# Reading an Antibody Interface on an Archaeal DUF424 Family Protein

Target, a DUF424 family protein from Archaea: MSSMRCEKTGETRMNFIVCAKQGPHANILVVTDADLIGKVIEEGKLQLDLTKKFYQGEEKTKDKVKVMLSTCSHLHLTGKGAVAIGVEMELVNSDKILYVNGVPHAQVIVEN

Starting design, heavy and light variable chains, each numbered from its own first residue: VH: DVQLQESGPSLVKPSQTLSLTCSVTGDSVTSDEWSWIRKFPGNRLEYMGYVDQSGSTEYNPSLKSRISITRDTSKNQYYLDLNSVTTEDTATYYCANLSNGYWGQGTLVTVSA VL: DIVLTQSPATLSVTPGNSVSLSCRASQSVNKLLHWYQQKSHESPRLLIKYAKRLESGIPSRFSGSGSGTDFTLSINSVETEDFGMYFCQQSYSDNKTFGGGTKLEIK

Computed backbone of the complex, before any changes:
Amino acid sequence: MSSMRCEKTGETRMNFIVCAKQGPHANILVVTDADLIGKVIEEGKLQLDLTKKFYQGEEKTKDKVKVMLSTCSHLHLTGKGAVAIGVEMELVNSDKILYVNGVPHAQVIVEN
Amino acid sequence: DVQLQESGPSLVKPSQTLSLTCSVTGDSVTSDEWSWIRKFPGNRLEYMGYVDQSGSTEYNPSLKSRISITRDTSKNQYYLDLNSVTTEDTATYYCANLSNGYWGQGTLVTVSA
Amino acid sequence: DIVLTQSPATLSVTPGNSVSLSCRASQSVNKLLHWYQQKSHESPRLLIKYAKRLESGIPSRFSGSGSGTDFTLSINSVETEDFGMYFCQQSYSDNKTFGGGTKLEIK
Repeated sequence: MSSMRCEKTGETRMNFIVCAKQGPHANILVVTDADLIGKVIEEGKLQLDLTKKFYQGEEKTKDKVKVMLSTCSHLHLTGKGAVAIGVEMELVNSDKILYVNGVPHAQVIVEN
Repeated sequence: DVQLQESGPSLVKPSQTLSLTCSVTGDSVTSDEWSWIRKFPGNRLEYMGYVDQSGSTEYNPSLKSRISITRDTSKNQYYLDLNSVTTEDTATYYCANLSNGYWGQGTLVTVSA
Repeated sequence: DIVLTQSPATLSVTPGNSVSLSCRASQSVNKLLHWYQQKSHESPRLLIKYAKRLESGIPSRFSGSGSGTDFTLSINSVETEDFGMYFCQQSYSDNKTFGGGTKLEIK
């Protein structure tokens, strides 16, 4: 089959960058606010390095992110928008959100 | 306090274009997705389409050849144009933000000769 | 198109009794299924999002269940203000279709 490269579609304005990754037990869905990609965010000993290939992926609208989150059990959410979707969908407990210099981040395994 | 208000004519002749305006207060039309829905006599709801934060649109395939949803960010409004109407387009038209469950009051549009 | 089939079309109930309303999707919508109430001469009112999440200000006698293709809205001890139309709606596809509705009326 052809390359699995993530690519930008011409039809949507950038809201989120999304990539699905294979983990040892389940797929991991990585969702990041698009305006954070390429940044390094630091506060004391805490760092979010959004220059890493781990965060690279395709642009998706909010609605498409909701569909993808409804199918995944292992989530990496970074940014106010991405984490807010997780909270709205009750996939992320708000008291489990890590903040680094005001930027929220959540890593969760979703349980029914 | 987000409020949505539909405005436009209540009577449209067959073959003409039905044009409606939704005025949004308390939130920006660029902050979320904004939809049009209509309710037919007999209480059937039909989703018509949305305009998203970037101004991109998605439409109900059954309406795609006749529908246009646009917006004016300076007026904080978005619009419905439905071309080539027939009496089957008689309905109450709603603007809505489905993410938060905000709906306008609805406006009845009758298509009649 | 994802077709949502609601049953029954009309449900007659004596206040104080409990009811369940069915919504069946033509294909899986995962949990992206939402419930609305519409009373006469009013706009639709969002009751439940994501199959089970009760919206703020909605009485706790309302609850939702299901995922995939089969969904239920339950009303425990129906009150007179609950009579009206109930619609399910999915947001899995871009064409965010509604079900045909269930009319809840006094027996």

Nobody has made or tested any binder described here; the structures are computed, and every effect on binding is a prediction.

## Round 1: light Ser91→Pro + light Tyr92→Asn

Both substitutions sit in CDR-L3. In the starting design, our first parent, light Tyr92 packs against the target's Val67, while light Ser91 only grazes it. Assuming the double variant were built, would it beat the parent at binding the target?

Probably not; it is predicted to fall far short, and the parent stays. The model finds no pose it can trust. One likely reason is that small, polar asparagine offers Val67 much less hydrophobic surface than tyrosine, though proline's rigidity may matter too.

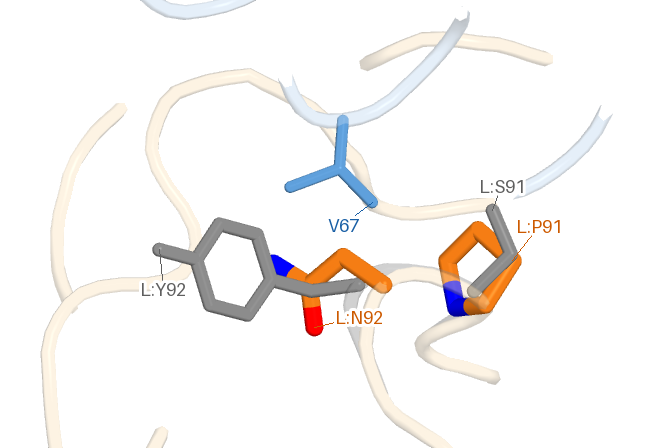
Light Ser91→Pro and Tyr92→Asn near target Val67, laid onto the parent's pose, with old side chains gray, new ones orange and target residues blue. Each close-up shows one of several predicted models, with close polar atoms joined by dashes; a bond that most other predictions lack is treated as absent in the text.

## Round 2: light Arg53→Phe + light Lys96→Trp

Light Arg53, in CDR-L2, hydrogen-bonds through its side chain to the backbone of target Glu88. Light Lys96, in CDR-L3, forms a salt bridge with target Asp63. Give a verdict on swapping both for aromatics: tighter, looser, or same binding?

Much looser, by prediction, so the parent is unchanged. No dependable pose emerges. Both substitutions remove a positive charge facing acidic residues, which probably hurts, but the pair can't tell us which loss matters more.

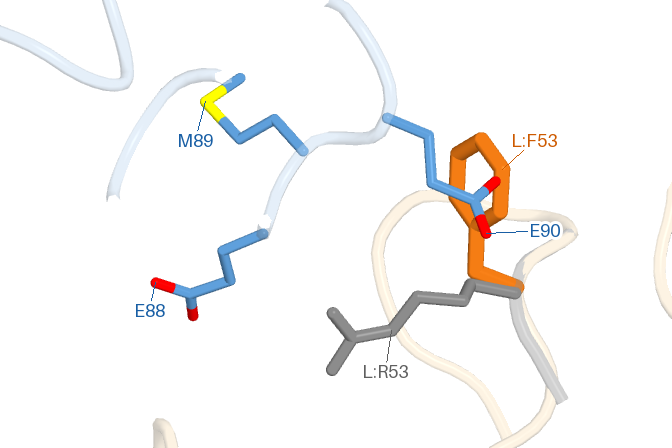
Light Arg53→Phe, laid onto the parent's pose, with target Glu88, Met89 and Glu90.

## Round 3: heavy Tyr50→Phe + light Tyr50→Leu

These two tyrosines share a number but not a chain. Heavy Tyr50, in CDR-H2, has no steady target contact. Light Tyr50, in CDR-L2, hydrogen-bonds to target Lys66 and Glu88 and packs on Glu88 and Met89. If both substitutions were made, would binding suffer?

Yes, and badly, according to the prediction; the parent holds. The new interface can't be placed with confidence. Leucine can pack but has no hydroxyl for hydrogen bonding, a plausible cause.

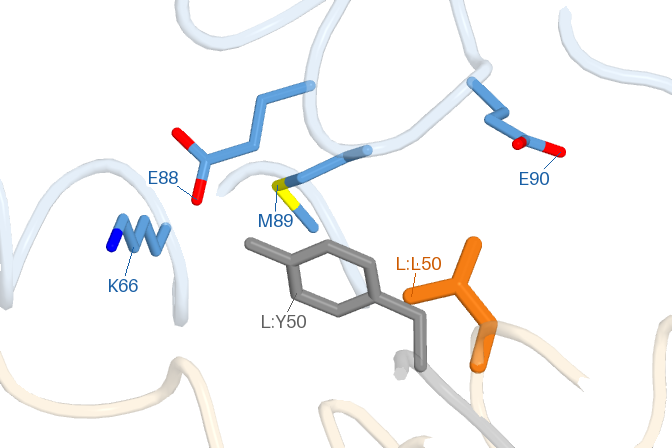
Light Tyr50→Leu beside target Lys66, Glu88, Met89 and Glu90.

## Round 4: light Asn30→Gln + light Tyr50→His

Light Asn30, in CDR-L1, hydrogen-bonds to target Ser70 and packs on it. Light Tyr50 is the same residue as before, bridging Lys66 and Glu88. Assuming this variant were built, would it outdo the parent?

Probably not; the prediction puts it far behind, and the parent remains. Again the pose is unreliable. Histidine is polar and aromatic but smaller than tyrosine, so it may not span the same contacts. The glutamine's share is unknown.

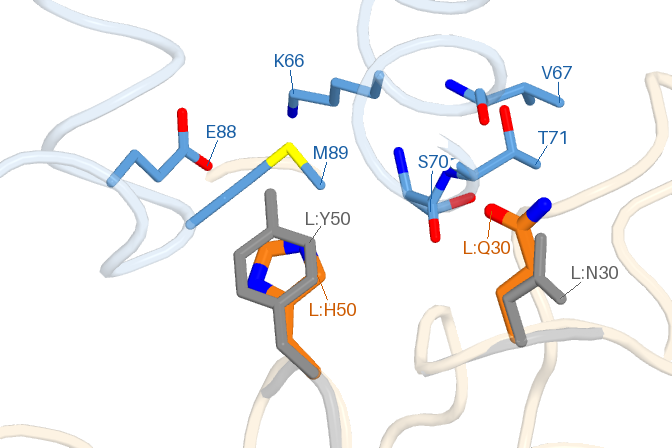
Light Asn30→Gln and Tyr50→His, laid onto the parent's pose, near target Lys66, Val67, Ser70, Thr71, Glu88 and Met89.

## Round 5: heavy Asp32→Val + light Tyr50→Phe

Heavy Asp32, in CDR-H1, lightly touches target Lys62. On the light chain, phenylalanine keeps tyrosine's ring and drops only its hydroxyl. What is your verdict on the pair: tighter, looser, or same?

Far looser, the model predicts, and the parent carries on. There is no trustworthy pose to inspect. The missing hydroxyl, which can no longer serve Lys66 and Glu88, is a reasonable suspect, but valine also removes a negative charge near Lys62.

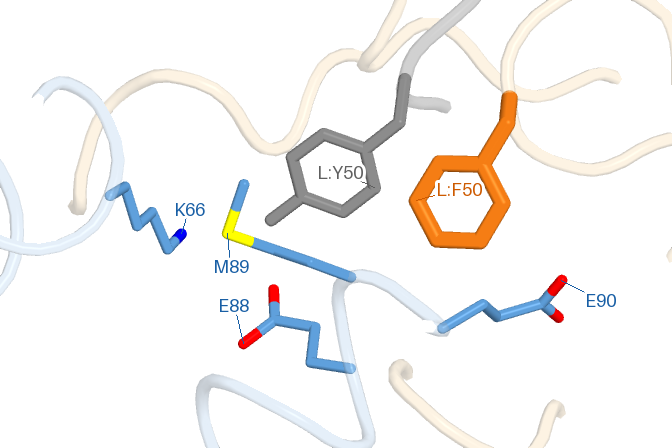
Light Tyr50→Phe beside target Lys66, Glu88, Met89 and Glu90.

## Round 6: heavy Gln53→Glu

Now a single substitution. Heavy Gln53, in CDR-H2, makes slight contact with target Asn15 and Lys62. Glutamate is nearly the same size but negatively charged. If it were made, would binding to the target suffer?

Yes; a large loss is predicted, and the parent stays put. The model can't settle the complex. This is surprising, since a negative charge near Lys62 might be expected to help. The contacts don't explain the result.

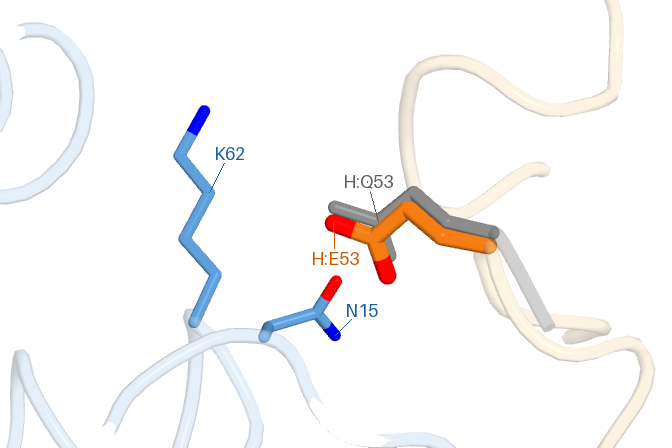
Heavy Gln53→Glu, laid onto the parent's pose, near target Asn15 and Lys62.

## Round 7: heavy Asp32→Gly + light Tyr50→Trp

Heavy Asp32 again gives up its light touch on Lys62, this time to glycine, which has no side chain. Light Tyr50 becomes tryptophan, a larger aromatic. Assuming this variant were built, would it beat the parent?

Most likely not; it is predicted to be far weaker, leaving the parent in place. No pose earns confidence. Tryptophan's extra bulk may not fit where tyrosine packs on Glu88 and Met89, though the glycine clouds the reading.

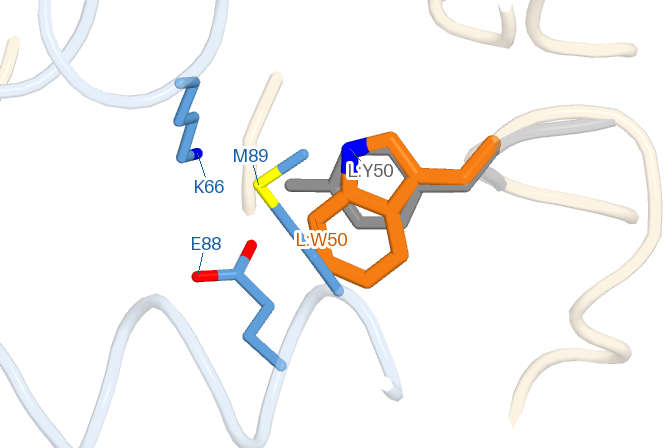
Light Tyr50→Trp, laid onto the parent's pose, with target Lys66, Glu88 and Met89.

## Round 8: light Tyr50→His

Here the histidine from round 4 appears alone, with light Asn30 intact. The tyrosine it replaces still hydrogen-bonds to Lys66 and Glu88 and packs on Glu88 and Met89. Tighter, looser, or same binding?

Much looser, by prediction; the parent is retained. The pose is uncertain once more, and this time only one residue can be responsible. Histidine seems a poor stand-in for tyrosine's larger ring and hydroxyl.

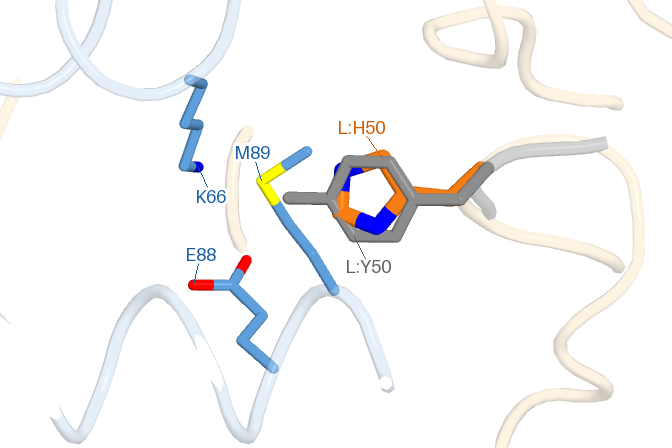
Light Tyr50→His alone, laid onto the parent's pose, with target Lys66, Glu88 and Met89.

## Round 9: light Leu32→Phe

Light Leu32, in CDR-L1, packs on target Val67 and Ser70. Phenylalanine is also hydrophobic, but bigger and flat. If this substitution were made, would binding suffer?

Yes, severely, in the model's estimate, so the parent keeps its leucine. No reliable arrangement is found. Since hydrophobic character is preserved, the added size is the likelier problem.

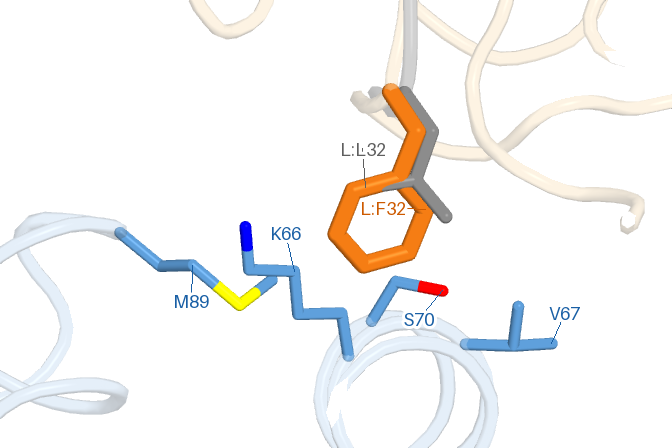
Light Leu32→Phe, laid onto the parent's pose, near target Lys66, Val67, Ser70 and Met89.

## Round 10: heavy Ser54→His + light Lys49→His

Heavy Ser54, in CDR-H2, packs on target Arg13. Light Lys49, a framework residue, forms a salt bridge with target Glu88 while sitting near the like-charged Lys66. Assuming both became histidine, would the variant bind better than the parent?

Probably not; a far weaker binder is predicted, and the parent survives. Its pose can't be trusted. Histidine is shorter than lysine and mostly uncharged at neutral pH, so the salt bridge to Glu88 probably weakens. The pair doesn't isolate that effect.

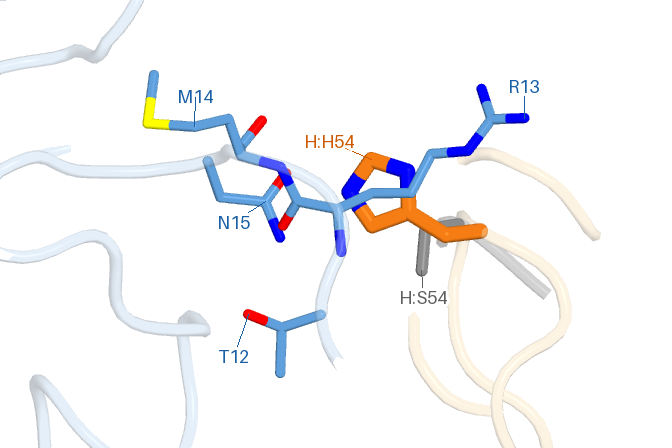
Heavy Ser54→His, laid onto the parent's pose, near target Arg13, Met14, Asn15 and Thr12.

## Round 11: light Arg53→Lys

Light Arg53 still reaches the backbone of Glu88 through its side chain. Lysine keeps the positive charge on a long, flexible chain. What is your verdict: tighter, looser, or same?

Tighter, by prediction, and this variant becomes the new parent. Light Lys53 keeps the hydrogen bond to Glu88's backbone and adds packing on Glu90, where its positive charge probably suits the acidic neighbor. On the heavy chain, Glu33 gains a hydrogen bond to Asp63's backbone and Gln53 packs on Met14.

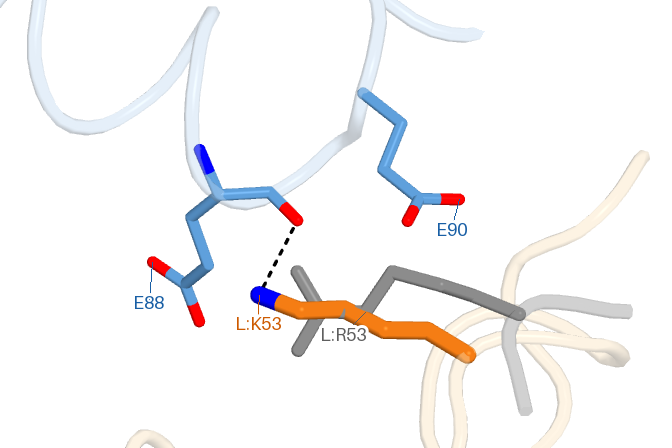
Light Arg53→Lys beside target Glu88 and Glu90.

## Round 12: heavy Ser54→Leu + light Tyr92→Leu

In the new parent, heavy Ser54 only skims target Arg13 and Asn15, while light Tyr92 packs on Val67. Both become leucine. If the change were made, would binding suffer?

No, it is predicted to improve, and the double variant becomes the parent. The pose shifts. Heavy Leu54 now packs on Thr61, and heavy Tyr50 gains a hydrogen bond to Lys64. The cost is heavy Glu33's new hydrogen bond and heavy Gln53's contacts with Met14, although Gln53 now packs on Thr61. Light Leu92 touches Val67 and Ser70 only lightly, so the gain more likely comes from the heavy side, where leucine offers more hydrophobic surface than serine.

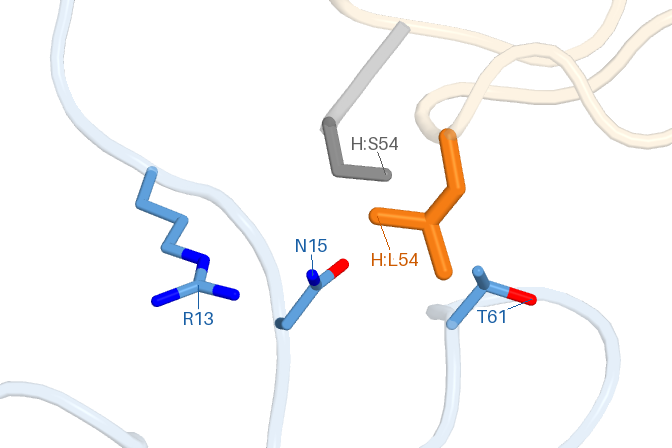
Heavy Ser54→Leu near target Arg13, Asn15 and Thr61.

## Round 13: light Tyr50→Phe + light Lys53→Asn

Both residues are in CDR-L2. Light Tyr50 keeps its hydrogen bonds to Lys66 and Glu88; light Lys53 holds Glu88's backbone and packs on Glu90. Assuming this variant were built, would it beat the parent?

Probably not; the prediction has it falling far short, so the parent stands. No believable pose results. Asparagine is shorter than lysine and uncharged, and phenylalanine lacks the hydroxyl; either loss could contribute.

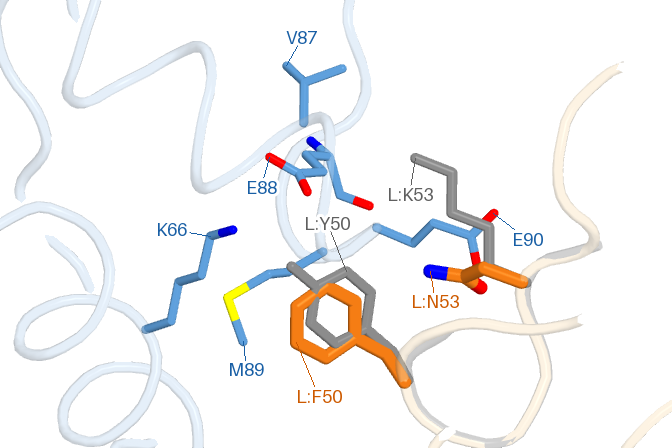
Light Tyr50→Phe and Lys53→Asn, laid onto the parent's pose, near target Lys66, Val87, Glu88, Met89 and Glu90.

## Round 14: light Asn30→Arg + light Leu92→Phe

Light Asn30 hydrogen-bonds to Ser70 and packs on it. Light Leu92 makes only faint contact with Val67 and Ser70. Consider a longer, charged residue at 30 and an aromatic at 92: tighter, looser, or same?

Tighter, the model predicts, and the parent is replaced. Light Arg30 gives up the hydrogen bond but packs on Ser70 and Thr71; light Phe92 packs on Val67 and Thr71. Larger side chains probably cover more of this surface, though the two contributions can't be separated.

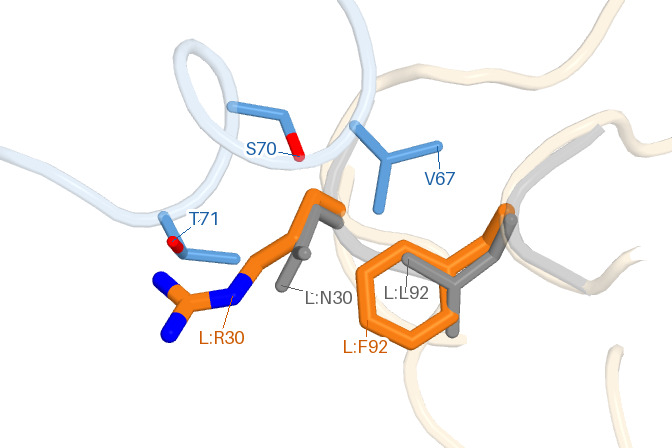
Light Asn30→Arg and Leu92→Phe near target Val67, Ser70 and Thr71.

## Round 15: heavy Glu33→Arg + heavy Ser99→Glu

Heavy Glu33, in CDR-H1, packs on target Asp63 despite their like charges. Heavy Ser99, in CDR-H3, brushes Lys62, Asp63, Lys66 and Glu88. If both were changed, would binding suffer?

Yes, by a wide margin, in prediction; the parent stays. The pose falls apart as far as confidence goes. Arginine should in principle attract Asp63, so the contacts don't account for this loss.

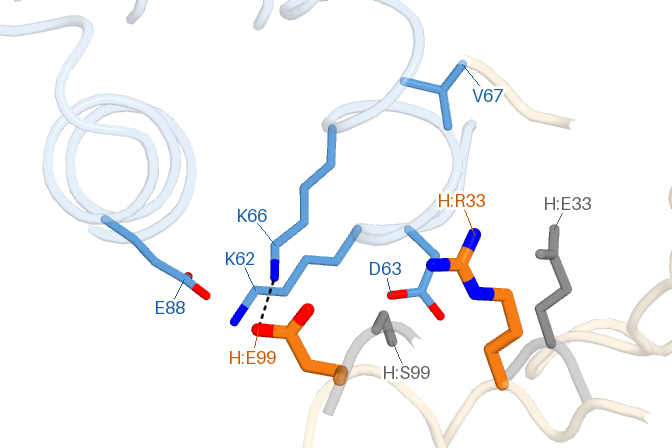
Heavy Glu33→Arg and Ser99→Glu near target Lys62, Asp63, Lys66, Val67 and Glu88.

## Round 16: heavy Tyr50→Ser + heavy Leu54→Phe

Both are in CDR-H2. Heavy Tyr50 hydrogen-bonds to Lys64, and heavy Leu54 packs on Thr61. Assuming this variant were built, would it surpass the parent?

Probably not; it is predicted to be far worse, and the parent is kept. Heavy Phe54 actually spreads over Asn15, Glu59 and Thr61, and light Tyr50 adds packing on Lys66. But heavy Ser50 has no steady contact. Serine is probably too small to replace tyrosine's reach to Lys64, and the extra packing doesn't make up for it.

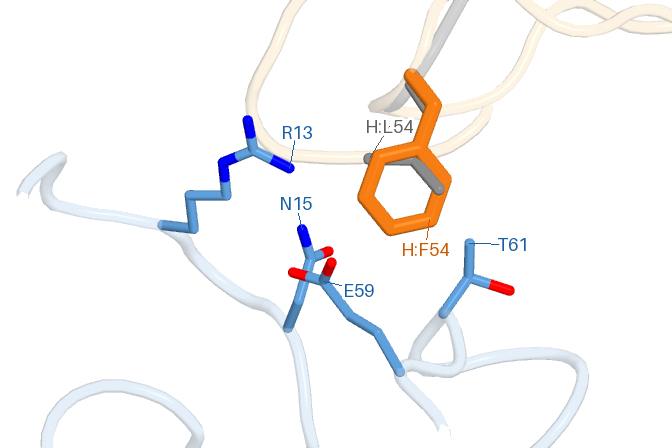
Heavy Leu54→Phe near target Arg13, Asn15, Glu59 and Thr61.

## Round 17: heavy Asp32→Glu + heavy Glu33→Gln

Heavy Asp32 now forms a salt bridge with Lys62 while sitting near like-charged Asp63. Heavy Glu33 packs on Asp63. Tighter, looser, or same binding?

About the same, by prediction, so the parent isn't replaced. Heavy Glu32 keeps the salt bridge, and heavy Gln33 still packs on Asp63 without the like charge. The main contacts survive, which probably explains the even result.

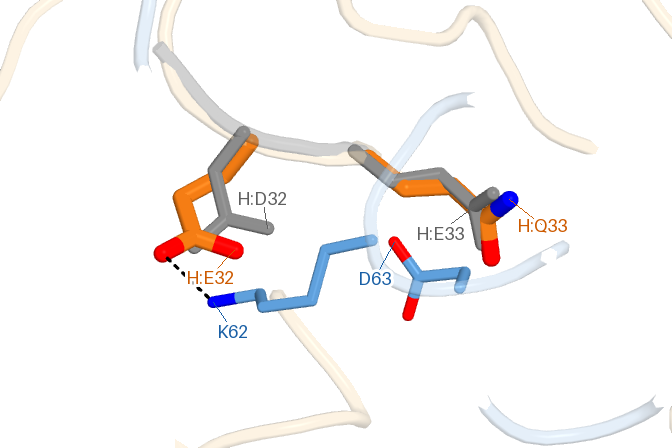
Heavy Asp32→Glu and Glu33→Gln beside target Lys62 and Asp63.

## The best design

The round 14 design is the overall best, predicted to bind far better than the start, with a confidently modelled interface. It differs by heavy Ser54→Leu and light Asn30→Arg, Arg53→Lys and Tyr92→Phe.

Final design, heavy and light chains: VH: DVQLQESGPSLVKPSQTLSLTCSVTGDSVTSDEWSWIRKFPGNRLEYMGYVDQLGSTEYNPSLKSRISITRDTSKNQYYLDLNSVTTEDTATYYCANLSNGYWGQGTLVTVSA VL: DIVLTQSPATLSVTPGNSVSLSCRASQSVRKLLHWYQQKSHESPRLLIKYAKKLESGIPSRFSGSGSGTDFTLSINSVETEDFGMYFCQQSFSDNKTFGGGTKLEIK

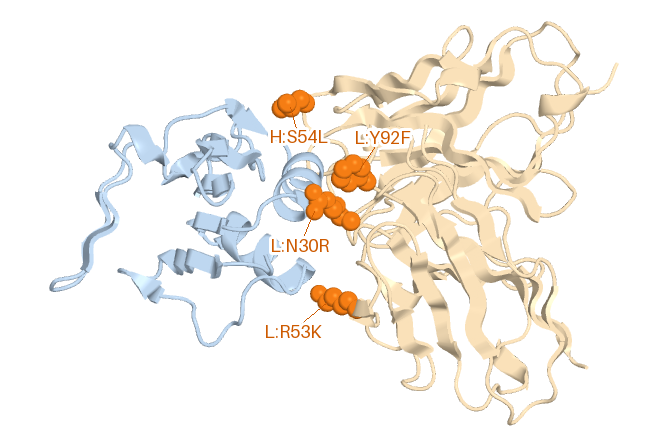
The whole final complex, target pale blue and binder pale orange, with the side chains that differ from the start as orange spheres.

## What this target wants from a binder

The predictions favor tyrosine at light 50, where it meets Lys66, Glu88 and Met89. Histidine alone is predicted to fail there, and phenylalanine, leucine and tryptophan fail in combinations. At light 53, they favor a long, positive side chain near Glu88 and Glu90: lysine does better than arginine, while phenylalanine and asparagine appear only in losing pairs.

Around Val67, keep leucine at light 32, since phenylalanine is predicted to be too much. Light 92 accepts phenylalanine, with arginine at light 30 reaching Ser70 and Thr71, but those two arrived together. Keeping lysine at light 49, opposite Glu88, looks prudent, though it was tested only as half of a pair.

On the heavy chain, leucine at 54 suits Thr61, and tyrosine at 50 is worth keeping for Lys64; both lessons rest on paired substitutions. An acidic residue at 32 pairs with Lys62. Position 33 appears to tolerate glutamine, but arginine there came with a large predicted loss, alongside a second change. Avoid glutamate at heavy 53, even though its contacts don't show why.